# Tuning a nanobody against Vibrio cell envelope opacity-associated protein A

The nanobody covered a stretch of strands and adjoining loops on cell envelope opacity-associated protein A from Vibrio. This surface mixed hydrophobic side chains with polar and charged ones. The target sequence may represent a single domain.

Target: MSEQRTQAQTALKSSAWQEYVVRQGDTLSQVFRNNELPLTDINALVKVEGSDKPLSQIQAGQLIRFKLAENGQLDILQLERNNQSVMFFRLSDGGFGRSK

Starting nanobody: QVQLQESGGGLVQPGGSLRLSCAASGSSARIARAGWYRQAPGKQREQVATIIDATGINYADSVKGRFTISRDNAKNTVYLQMNSLKPEDTAVYYCNAVVRIGGGEFEESWGQGTQVTVSS

Predicted starting complex, target first:
């Protein structure tokens, strides 16, 4: 398809967010599988999730929003929890950081 | 919508220093993550420095100890201090910011880029 040759336009529209509502019985691994996200990113995220463990204690009905970087890797993960957003950002060393 | 304007690029000799600035303007520019990326000719764009909430700072291995990212919230500006520059640091440097726009929503913005050339 000719759209592959317009890479610059794709880069300019790099705000492609995706959403997923956690299902009954979902684990974090299942959420990642269902959204074609690599399971190796789970380890990096859990390491920085903090003592309240929002990712390790994910619950049915919670909204997850995420964005892929230009290279297709997970860049940003947002979890809605108790009327608050919990945000995780890809870092320059390849890991993640949690935002308040 | 948030607009980003880079400045501070230029030609410098190996071992020299440059300071890049990225000024954010627009509606509500509450930056959650800011970063500097670079792209050399024929290469993929790479993230070199990241700052989250003004205190969560991280660097690519290739620039650790030489580059320092910082943020001035009063001026809504992000800086990249580049010391001990090498020819392999030659690239177009882009500022990127993810900003909160209310209601749990975010907007990502890119600057137009500023050229850094390290050559004797």
């Amino acid at each position: 398809m000719s759209e592959q040759r317009t890479q610059a336009q794709t880069a300019l529209k790099s705000s492609a967010w995706q959403e997923y509502v956690v299902r009954q019985g979902d684990t974090l691994s299942q959420v990642f599988r269902n959204n074609e996200l690599p399971l190796t990113d789970i380890n990096a995220l859990v390491k920085v999730e903090g003592s309240d463990k929002p990712l390790s204690q994910i619950q049915a009905g919670q909204l997850i929003r995420f964005k892929l970087a230009e290279n297709g890797q997970l860049d940003i993960l947002q979890l809605e929890r108790n009327n608050q957003s919990v945000m995780f950002f890809r870092l320059s060393d390849g890991g993640f950081g949690r935002s308040k | 919508q948030v607009q980003l304007q880079e400045s501070g690029g230029g030609l410098v000799q190996p071992g020299g220093s440059l300071r890049l600035s990225c000024a954010a303007s627009g509606s509500s520019a509450r930056i959650a993550r800011a970063g500097w990326y670079r792209q050399a000719p024929g290469k993929q764009r790479e993230q070199v420095a990241t700052i989250i909430d003004a205190t969560g700072i991280n660097y690519a291995d290739s620039v650790k100890g030489r580059f320092t990212i910082s943020r001035d919230n009063a001026k809504n500006t992000v800086y990249l201090q580049m010391n001990s520059l090498k020819p392999e640091d030659t690239a177009v440097y882009y500022c990127n910011a993810v900003v909160r726009i209310g209601g749990g929503e975010f907007e990502e913005s890119w600057g137009q880029g500023t050229q850094v050339t390290v050559s004797s």

All structures and binding outcomes here were computational estimates, and none was measured. Residues are numbered sequentially along each chain, without an antibody numbering scheme. Each variant was built from, and compared with, the best design so far, called the incumbent.

## 1. Ile52Leu/Tyr59Gln

With Ile52Leu/Tyr59Gln in CDR2, the modelled interface deteriorated. Leucine kept isoleucine's packing against target Phe89, Leu91 and Gly97, while Gln59, like the tyrosine, only grazed the target. However, the pose shifted, and binder Asn58 lost a hydrogen bond to target Asp93. Either swap could have been responsible.

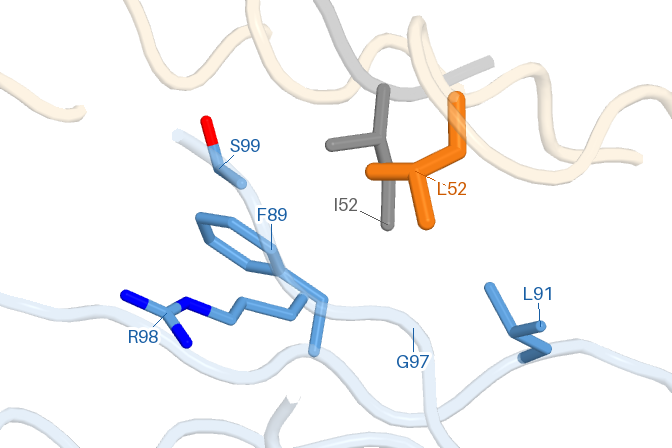
Ile52Leu near target Phe89, Leu91 and Gly97, with the old side chain gray, the new one orange and target residues blue. Throughout, dashed lines are the polar contacts of just the one model drawn; the discussion ignores those that don't recur across predictions.

## 2. Ile52Pro/Tyr59Phe

Ile52Pro/Tyr59Phe was predicted to weaken binding sharply, and no reliable pose emerged. Proline restricts the backbone and may have disturbed the hydrophobic packing at position 52, although the loss of Tyr59's hydroxyl was not tested separately.

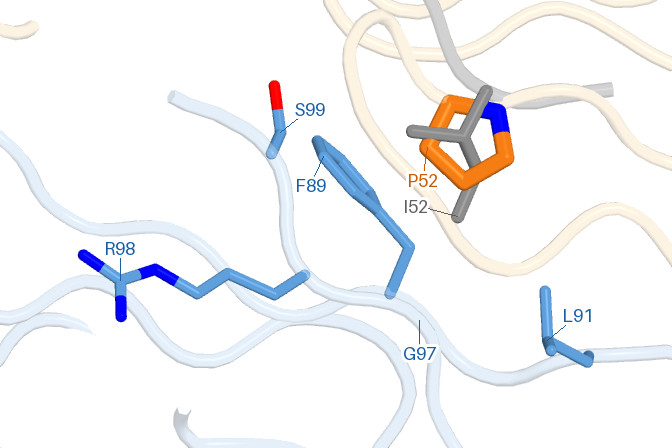
Ile52Pro beside target Phe89, Leu91 and Gly97.

## 3. Asp53Gly

Asp53Gly in CDR2 left the prediction essentially unchanged. Aspartate had hydrogen-bonded to target Ser99 and the Lys100 backbone, whereas glycine made no lasting contact. Those bonds probably added little, as often happens when water can replace a polar partner. The incumbent stayed.

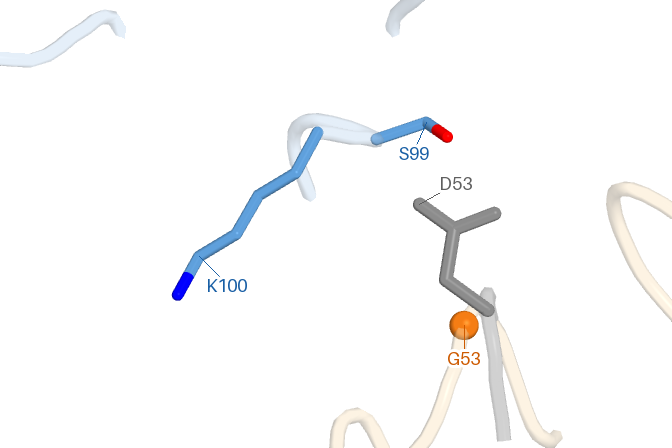
Asp53Gly with target Ser99 and Lys100.

## 4. Asp53Tyr/Glu108Tyr

The predicted effect of Asp53Tyr/Glu108Tyr was strongly negative, with no dependable placement of the binder. In CDR3, Glu108 had formed a salt bridge with target Lys67, despite lying near the like-charged Asp75. Losing that bridge or accommodating the bulky rings could explain the result.

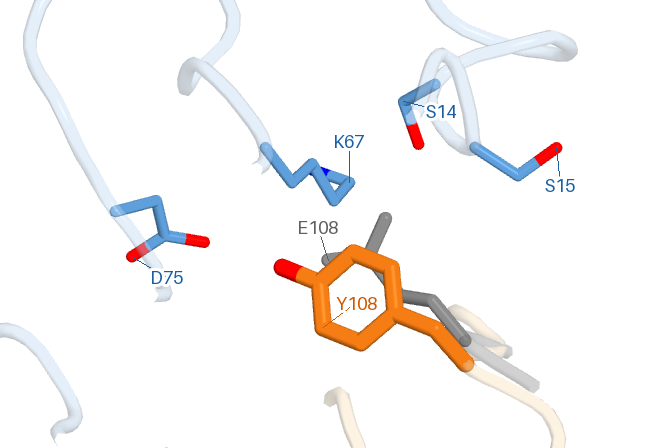
Glu108Tyr overlaid on the earlier pose, near target Lys67 and Asp75.

## 5. Arg100Lys/Gly104Arg

The CDR3 pair Arg100Lys/Gly104Arg came out level with the incumbent and was not kept. Lysine lost arginine's hydrogen bonds to target Ser99 and Lys100. Arg104 preserved the backbone hydrogen bond to target Gln78 and added a salt bridge with Glu80. These changes may have cancelled, or each mattered little.

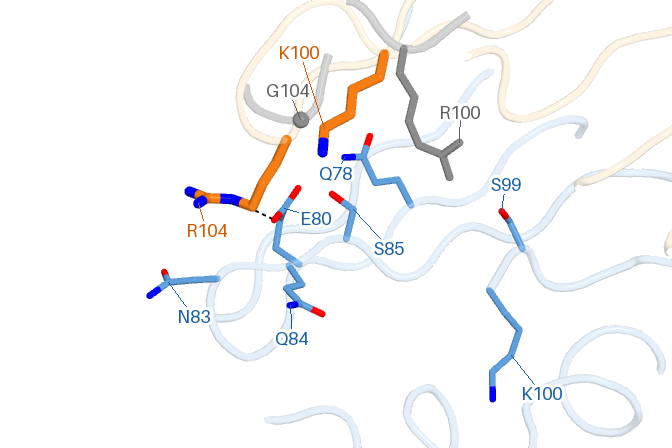
Arg100Lys/Gly104Arg with target Gln78, Glu80, Ser99 and Lys100.

## 6. Ile52Thr

Ile52Thr fell far behind in the prediction, leaving the pose uncertain. Threonine is branched like isoleucine but smaller and polar. Because this swap stood alone, it suggested that target Phe89, Leu91 and Gly97 needed a substantial hydrophobic partner.

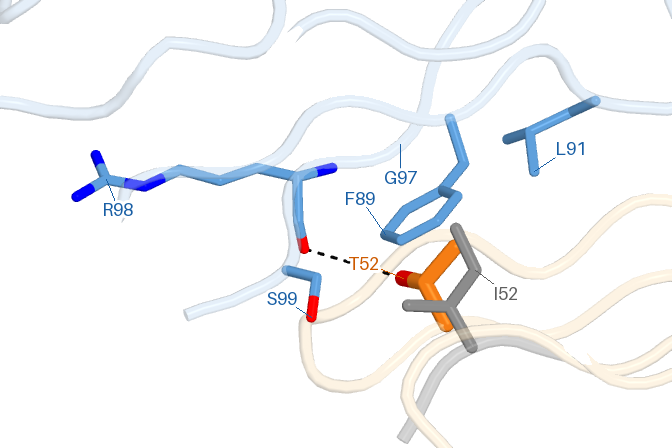
Ile52Thr facing target Phe89, Leu91 and Gly97.

## 7. Asp53Phe/Phe106Leu

Under Asp53Phe/Phe106Leu, the modelled interface deteriorated severely and could not be placed reliably. The CDR3 ring of Phe106 had rested against target Trp17, Gln78 and Met87. Leucine may have covered that patch poorly, but a ring at position 53 was an equally plausible cause.

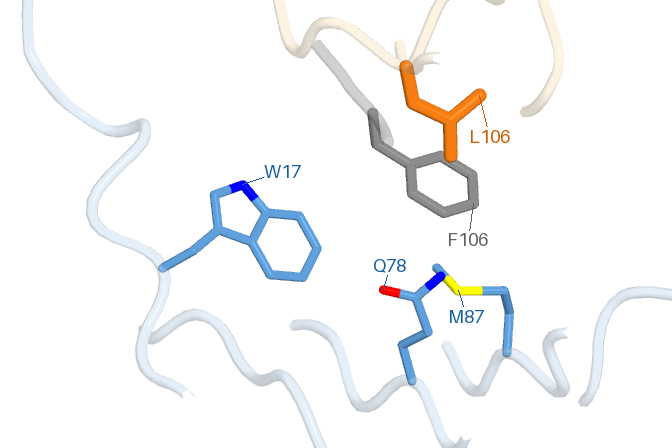
Phe106Leu overlaid on the earlier pose, beside target Trp17, Gln78 and Met87.

## 8. Arg100Ser/Gly104Arg

Arg100Ser/Gly104Arg had a large negative predicted effect and yielded no trustworthy pose. It differed from variant 5 only by serine replacing lysine at position 100. Since lysine had made no stable target contact, the contacts did not explain the gap; a longer side chain perhaps supported the loop.

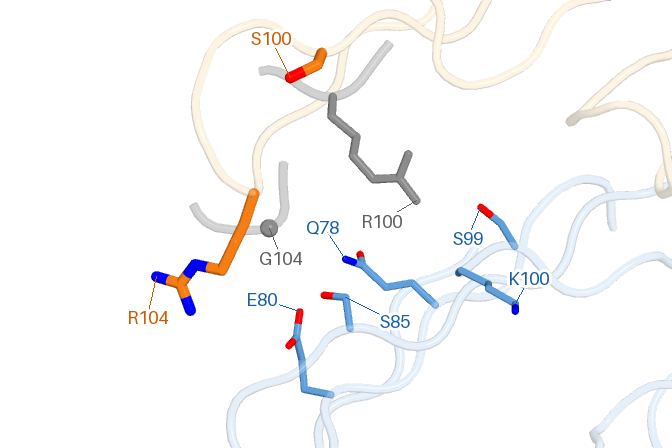
Arg100Ser/Gly104Arg overlaid on the earlier pose, with target Gln78, Glu80, Ser99 and Lys100.

## 9. Val98Ile

Val98Ile in CDR3 was predicted to weaken binding greatly. Valine had packed against target Ile76 and Phe89, but isoleucine retained only Phe89. Binder Gln47 and Asn58 also lost hydrogen bonds to the target's Ser92 backbone. One extra carbon apparently disturbed a close fit.

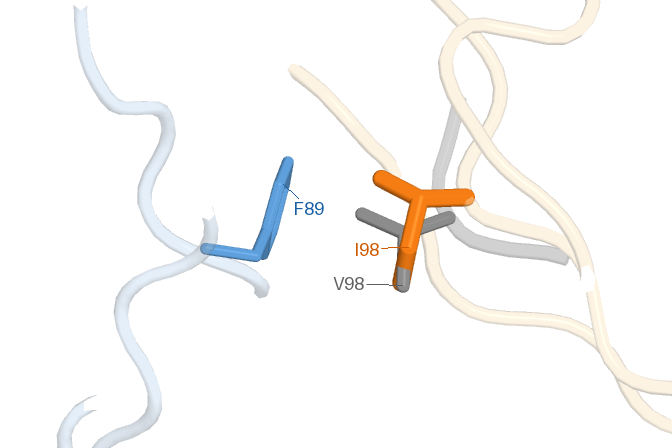
Val98Ile near target Phe89, with the old binder overlaid on the new pose.

## 10. Thr50Ala

Thr50Ala in CDR2 came out far behind in the prediction. Threonine had packed against target Leu91 and hydrogen-bonded to both the backbone and side chain of Ser92. Alanine held none of these contacts, and binder Arg33 and Ala49 lost bonds to target Arg90 and Ser92, respectively. Threonine's combination of methyl and hydroxyl groups seemed to anchor this region.

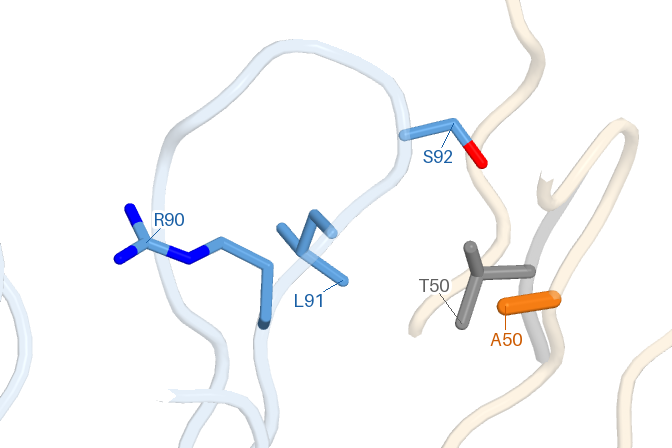
Thr50Ala with target Arg90, Leu91 and Ser92.

## 11. Asp53Ser/Gly104Arg

For Asp53Ser/Gly104Arg, the modelled interface deteriorated markedly. The binder adopted a different pose, in which Ser53 left target Ser99 and Lys100 and merely brushed Ser92, while position 104 lost its hold on Gln78. Both positions had tolerated change before, and the contacts did not reveal why this pair moved the binder.

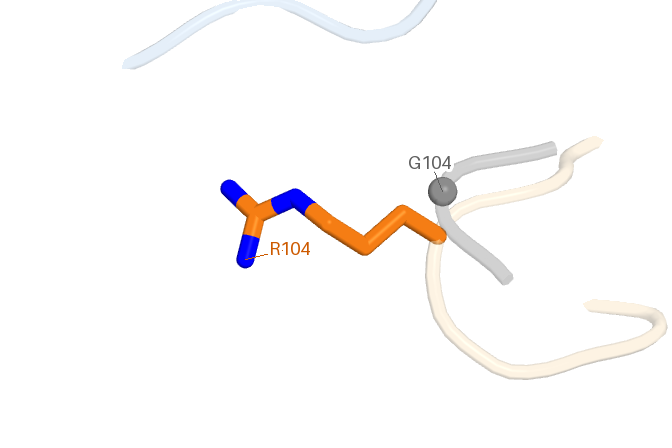
Gly104Arg with the old binder overlaid on the new pose and no target residue close enough to draw.

## 12. Val98Met/Phe106Tyr

Val98Met/Phe106Tyr had a negative predicted effect. In an altered pose, methionine packed against target Met87 and Phe89 instead of Ile76 and Phe89. The ring at 106 left Trp17, Gln78 and Met87 for Phe89, Leu91 and Gly97. Crowding at 98 would fit the Val98Ile result, though neither swap was isolated.

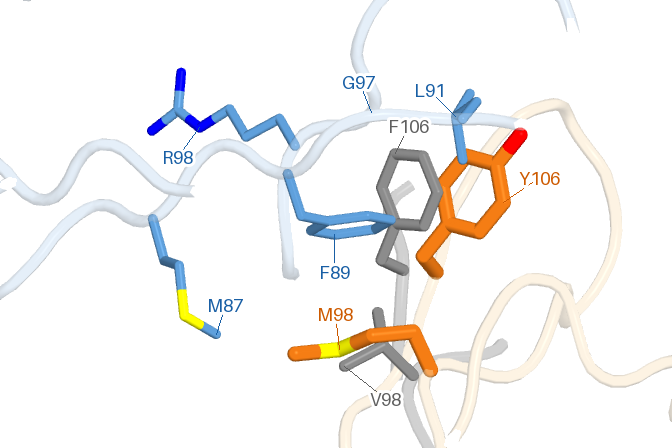
Val98Met/Phe106Tyr near target Met87, Phe89, Leu91 and Gly97, with the old binder overlaid on the new pose.

## 13. Ile52Arg/Gly104Ala

Ile52Arg/Gly104Ala was predicted to weaken binding drastically, with no credible pose. A charge against target Phe89 and Leu91 was the likelier problem, given the response to polar threonine there. An effect of alanine on the CDR3 backbone could not be excluded.

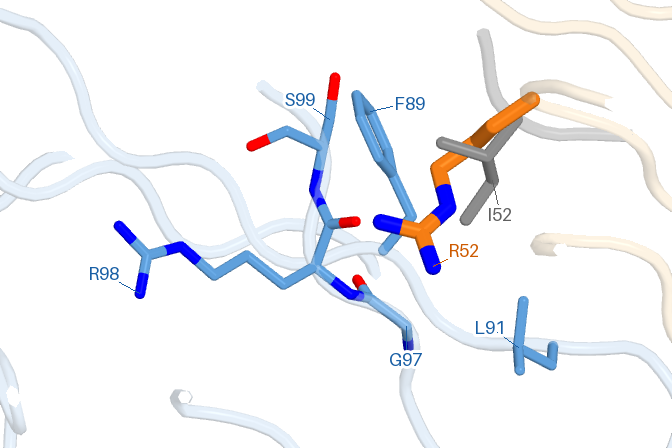
Ile52Arg overlaid on the earlier pose, facing target Phe89, Leu91 and Gly97.

## 14. Asn58Leu/Tyr59Thr

Asn58Leu/Tyr59Thr in CDR2 finished far behind in the prediction, without a settled pose. Asparagine had packed against target Leu91 and Asp93 and hydrogen-bonded to Ser92 and Asp93. Leucine's side chain cannot form such bonds, which may explain the loss, although Tyr59Thr could also have contributed.

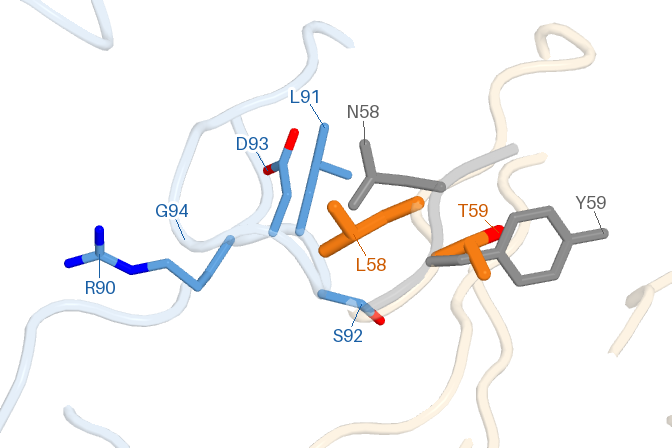
Asn58Leu/Tyr59Thr overlaid on the earlier pose, near target Leu91, Ser92 and Asp93.

## 15. Asn58Ser

With Asn58Ser, the modelled interface improved, and this variant became the incumbent. Serine kept the hydrogen bonds to target Ser92 and Asp93 and the packing against Leu91, but no longer packed against Asp93. No new contact accounted for the gain; a smaller polar residue may simply have fitted this loop more easily.

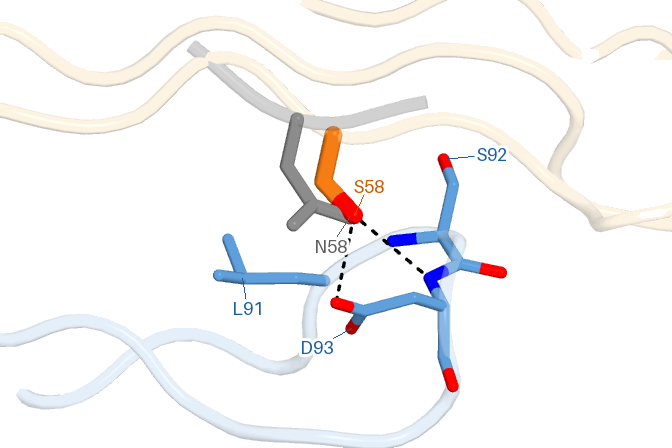
Asn58Ser with target Leu91, Ser92 and Asp93.

## 16. Gly103Arg/Phe106Tyr

Added to Asn58Ser, the CDR3 pair Gly103Arg/Phe106Tyr was predicted to strengthen binding and was carried forward. Phe106 had touched target Gln78 and Met87 in the incumbent; tyrosine also reached Trp17 and Ser85. Arg103 only skimmed target Asn83, where glycine had made no stable contact. A hydroxyl-bearing ring plausibly suited this partly polar patch, but the credit belonged to the pair, and tyrosine had fared differently alongside Val98Met.

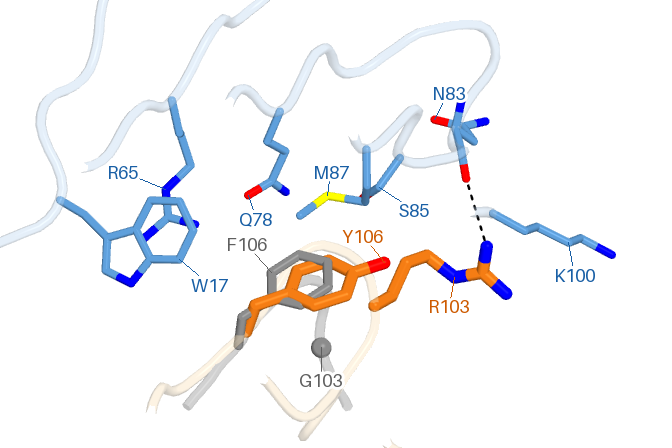
Gly103Arg/Phe106Tyr with target Trp17, Gln78, Asn83, Ser85 and Met87.

## 17. Arg100Gln/Gly104Arg

The predicted effect of Arg100Gln/Gly104Arg was neutral, so the incumbent remained. Arg100 by now had no persistent target contact, and glutamine made none either. Arg104 again kept the backbone bond to target Gln78 and formed a salt bridge with Glu80, without evident benefit.

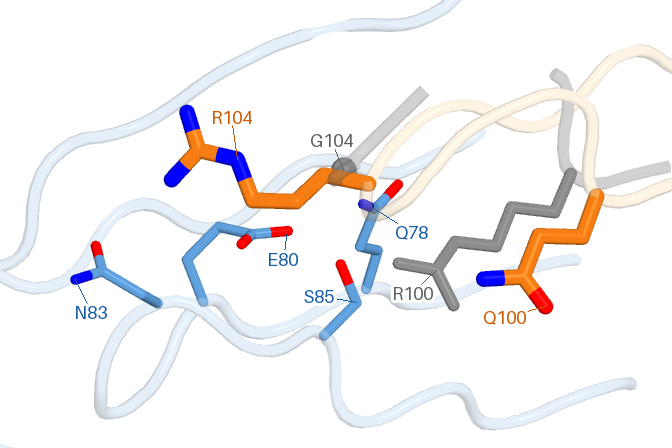
Arg100Gln/Gly104Arg near target Gln78, Glu80 and Asn83.

## 18. Gly104Arg

Gly104Arg alone made no appreciable difference to the prediction and was not adopted. Arginine retained the bond to target Gln78, paired with Glu80 and hydrogen-bonded to Asn83, while binder Asp53 lost packing against target Ser99. The cost of desolvating and ordering a flexible, charged side chain may have offset the new contacts.

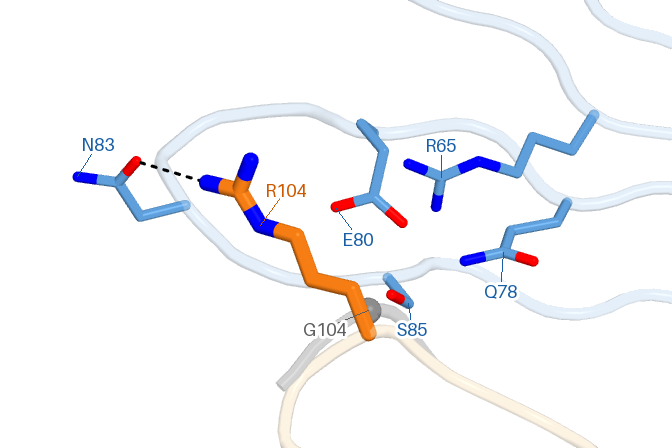
Gly104Arg with target Gln78, Glu80 and Asn83.

## The resulting design

The best design was variant 16, carrying Asn58Ser/Gly103Arg/Phe106Tyr. It came out far ahead of the starting nanobody in the prediction, with a confidently modelled interface.

Final nanobody: QVQLQESGGGLVQPGGSLRLSCAASGSSARIARAGWYRQAPGKQREQVATIIDATGISYADSVKGRFTISRDNAKNTVYLQMNSLKPEDTAVYYCNAVVRIGRGEYEESWGQGTQVTVSS

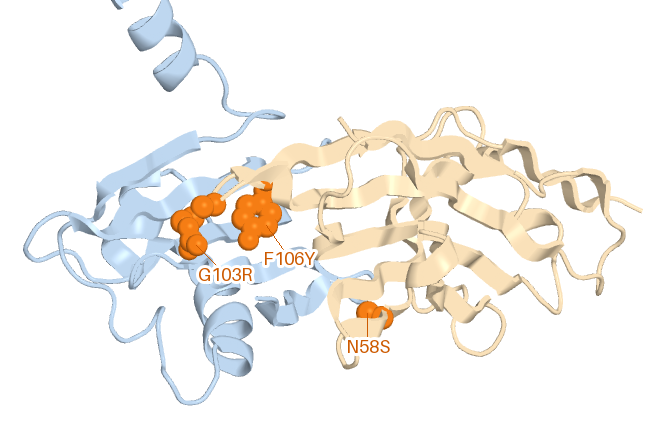
The whole final complex, with the target pale blue, the binder pale orange and side chains that differ from the start as orange spheres.

## What this target wants from a binder

The predictions favored a close hydrophobic fit around target Phe89 and Leu91, supplied by binder Ile52 and a compact Val98. At the target's Ser92–Asp93 loop, they favored small hydrogen-bonding residues, Thr50 and Ser58. An aromatic residue at binder 106 suited target Trp17, Gln78 and Met87, with tyrosine doing best alongside Arg103. Binder Arg33 and Glu108 kept salt bridges to target Asp75 and Lys67, though neither was tested alone.

The predictions argued against polarity at binder 52, extra bulk at 98 and alanine at 50. Evidence against rings at 53, leucine at 58 and serine at 100 came only from paired swaps. Bonds to target Ser99 and Lys100 appeared dispensable, and an added salt bridge to Glu80 brought no predicted gain.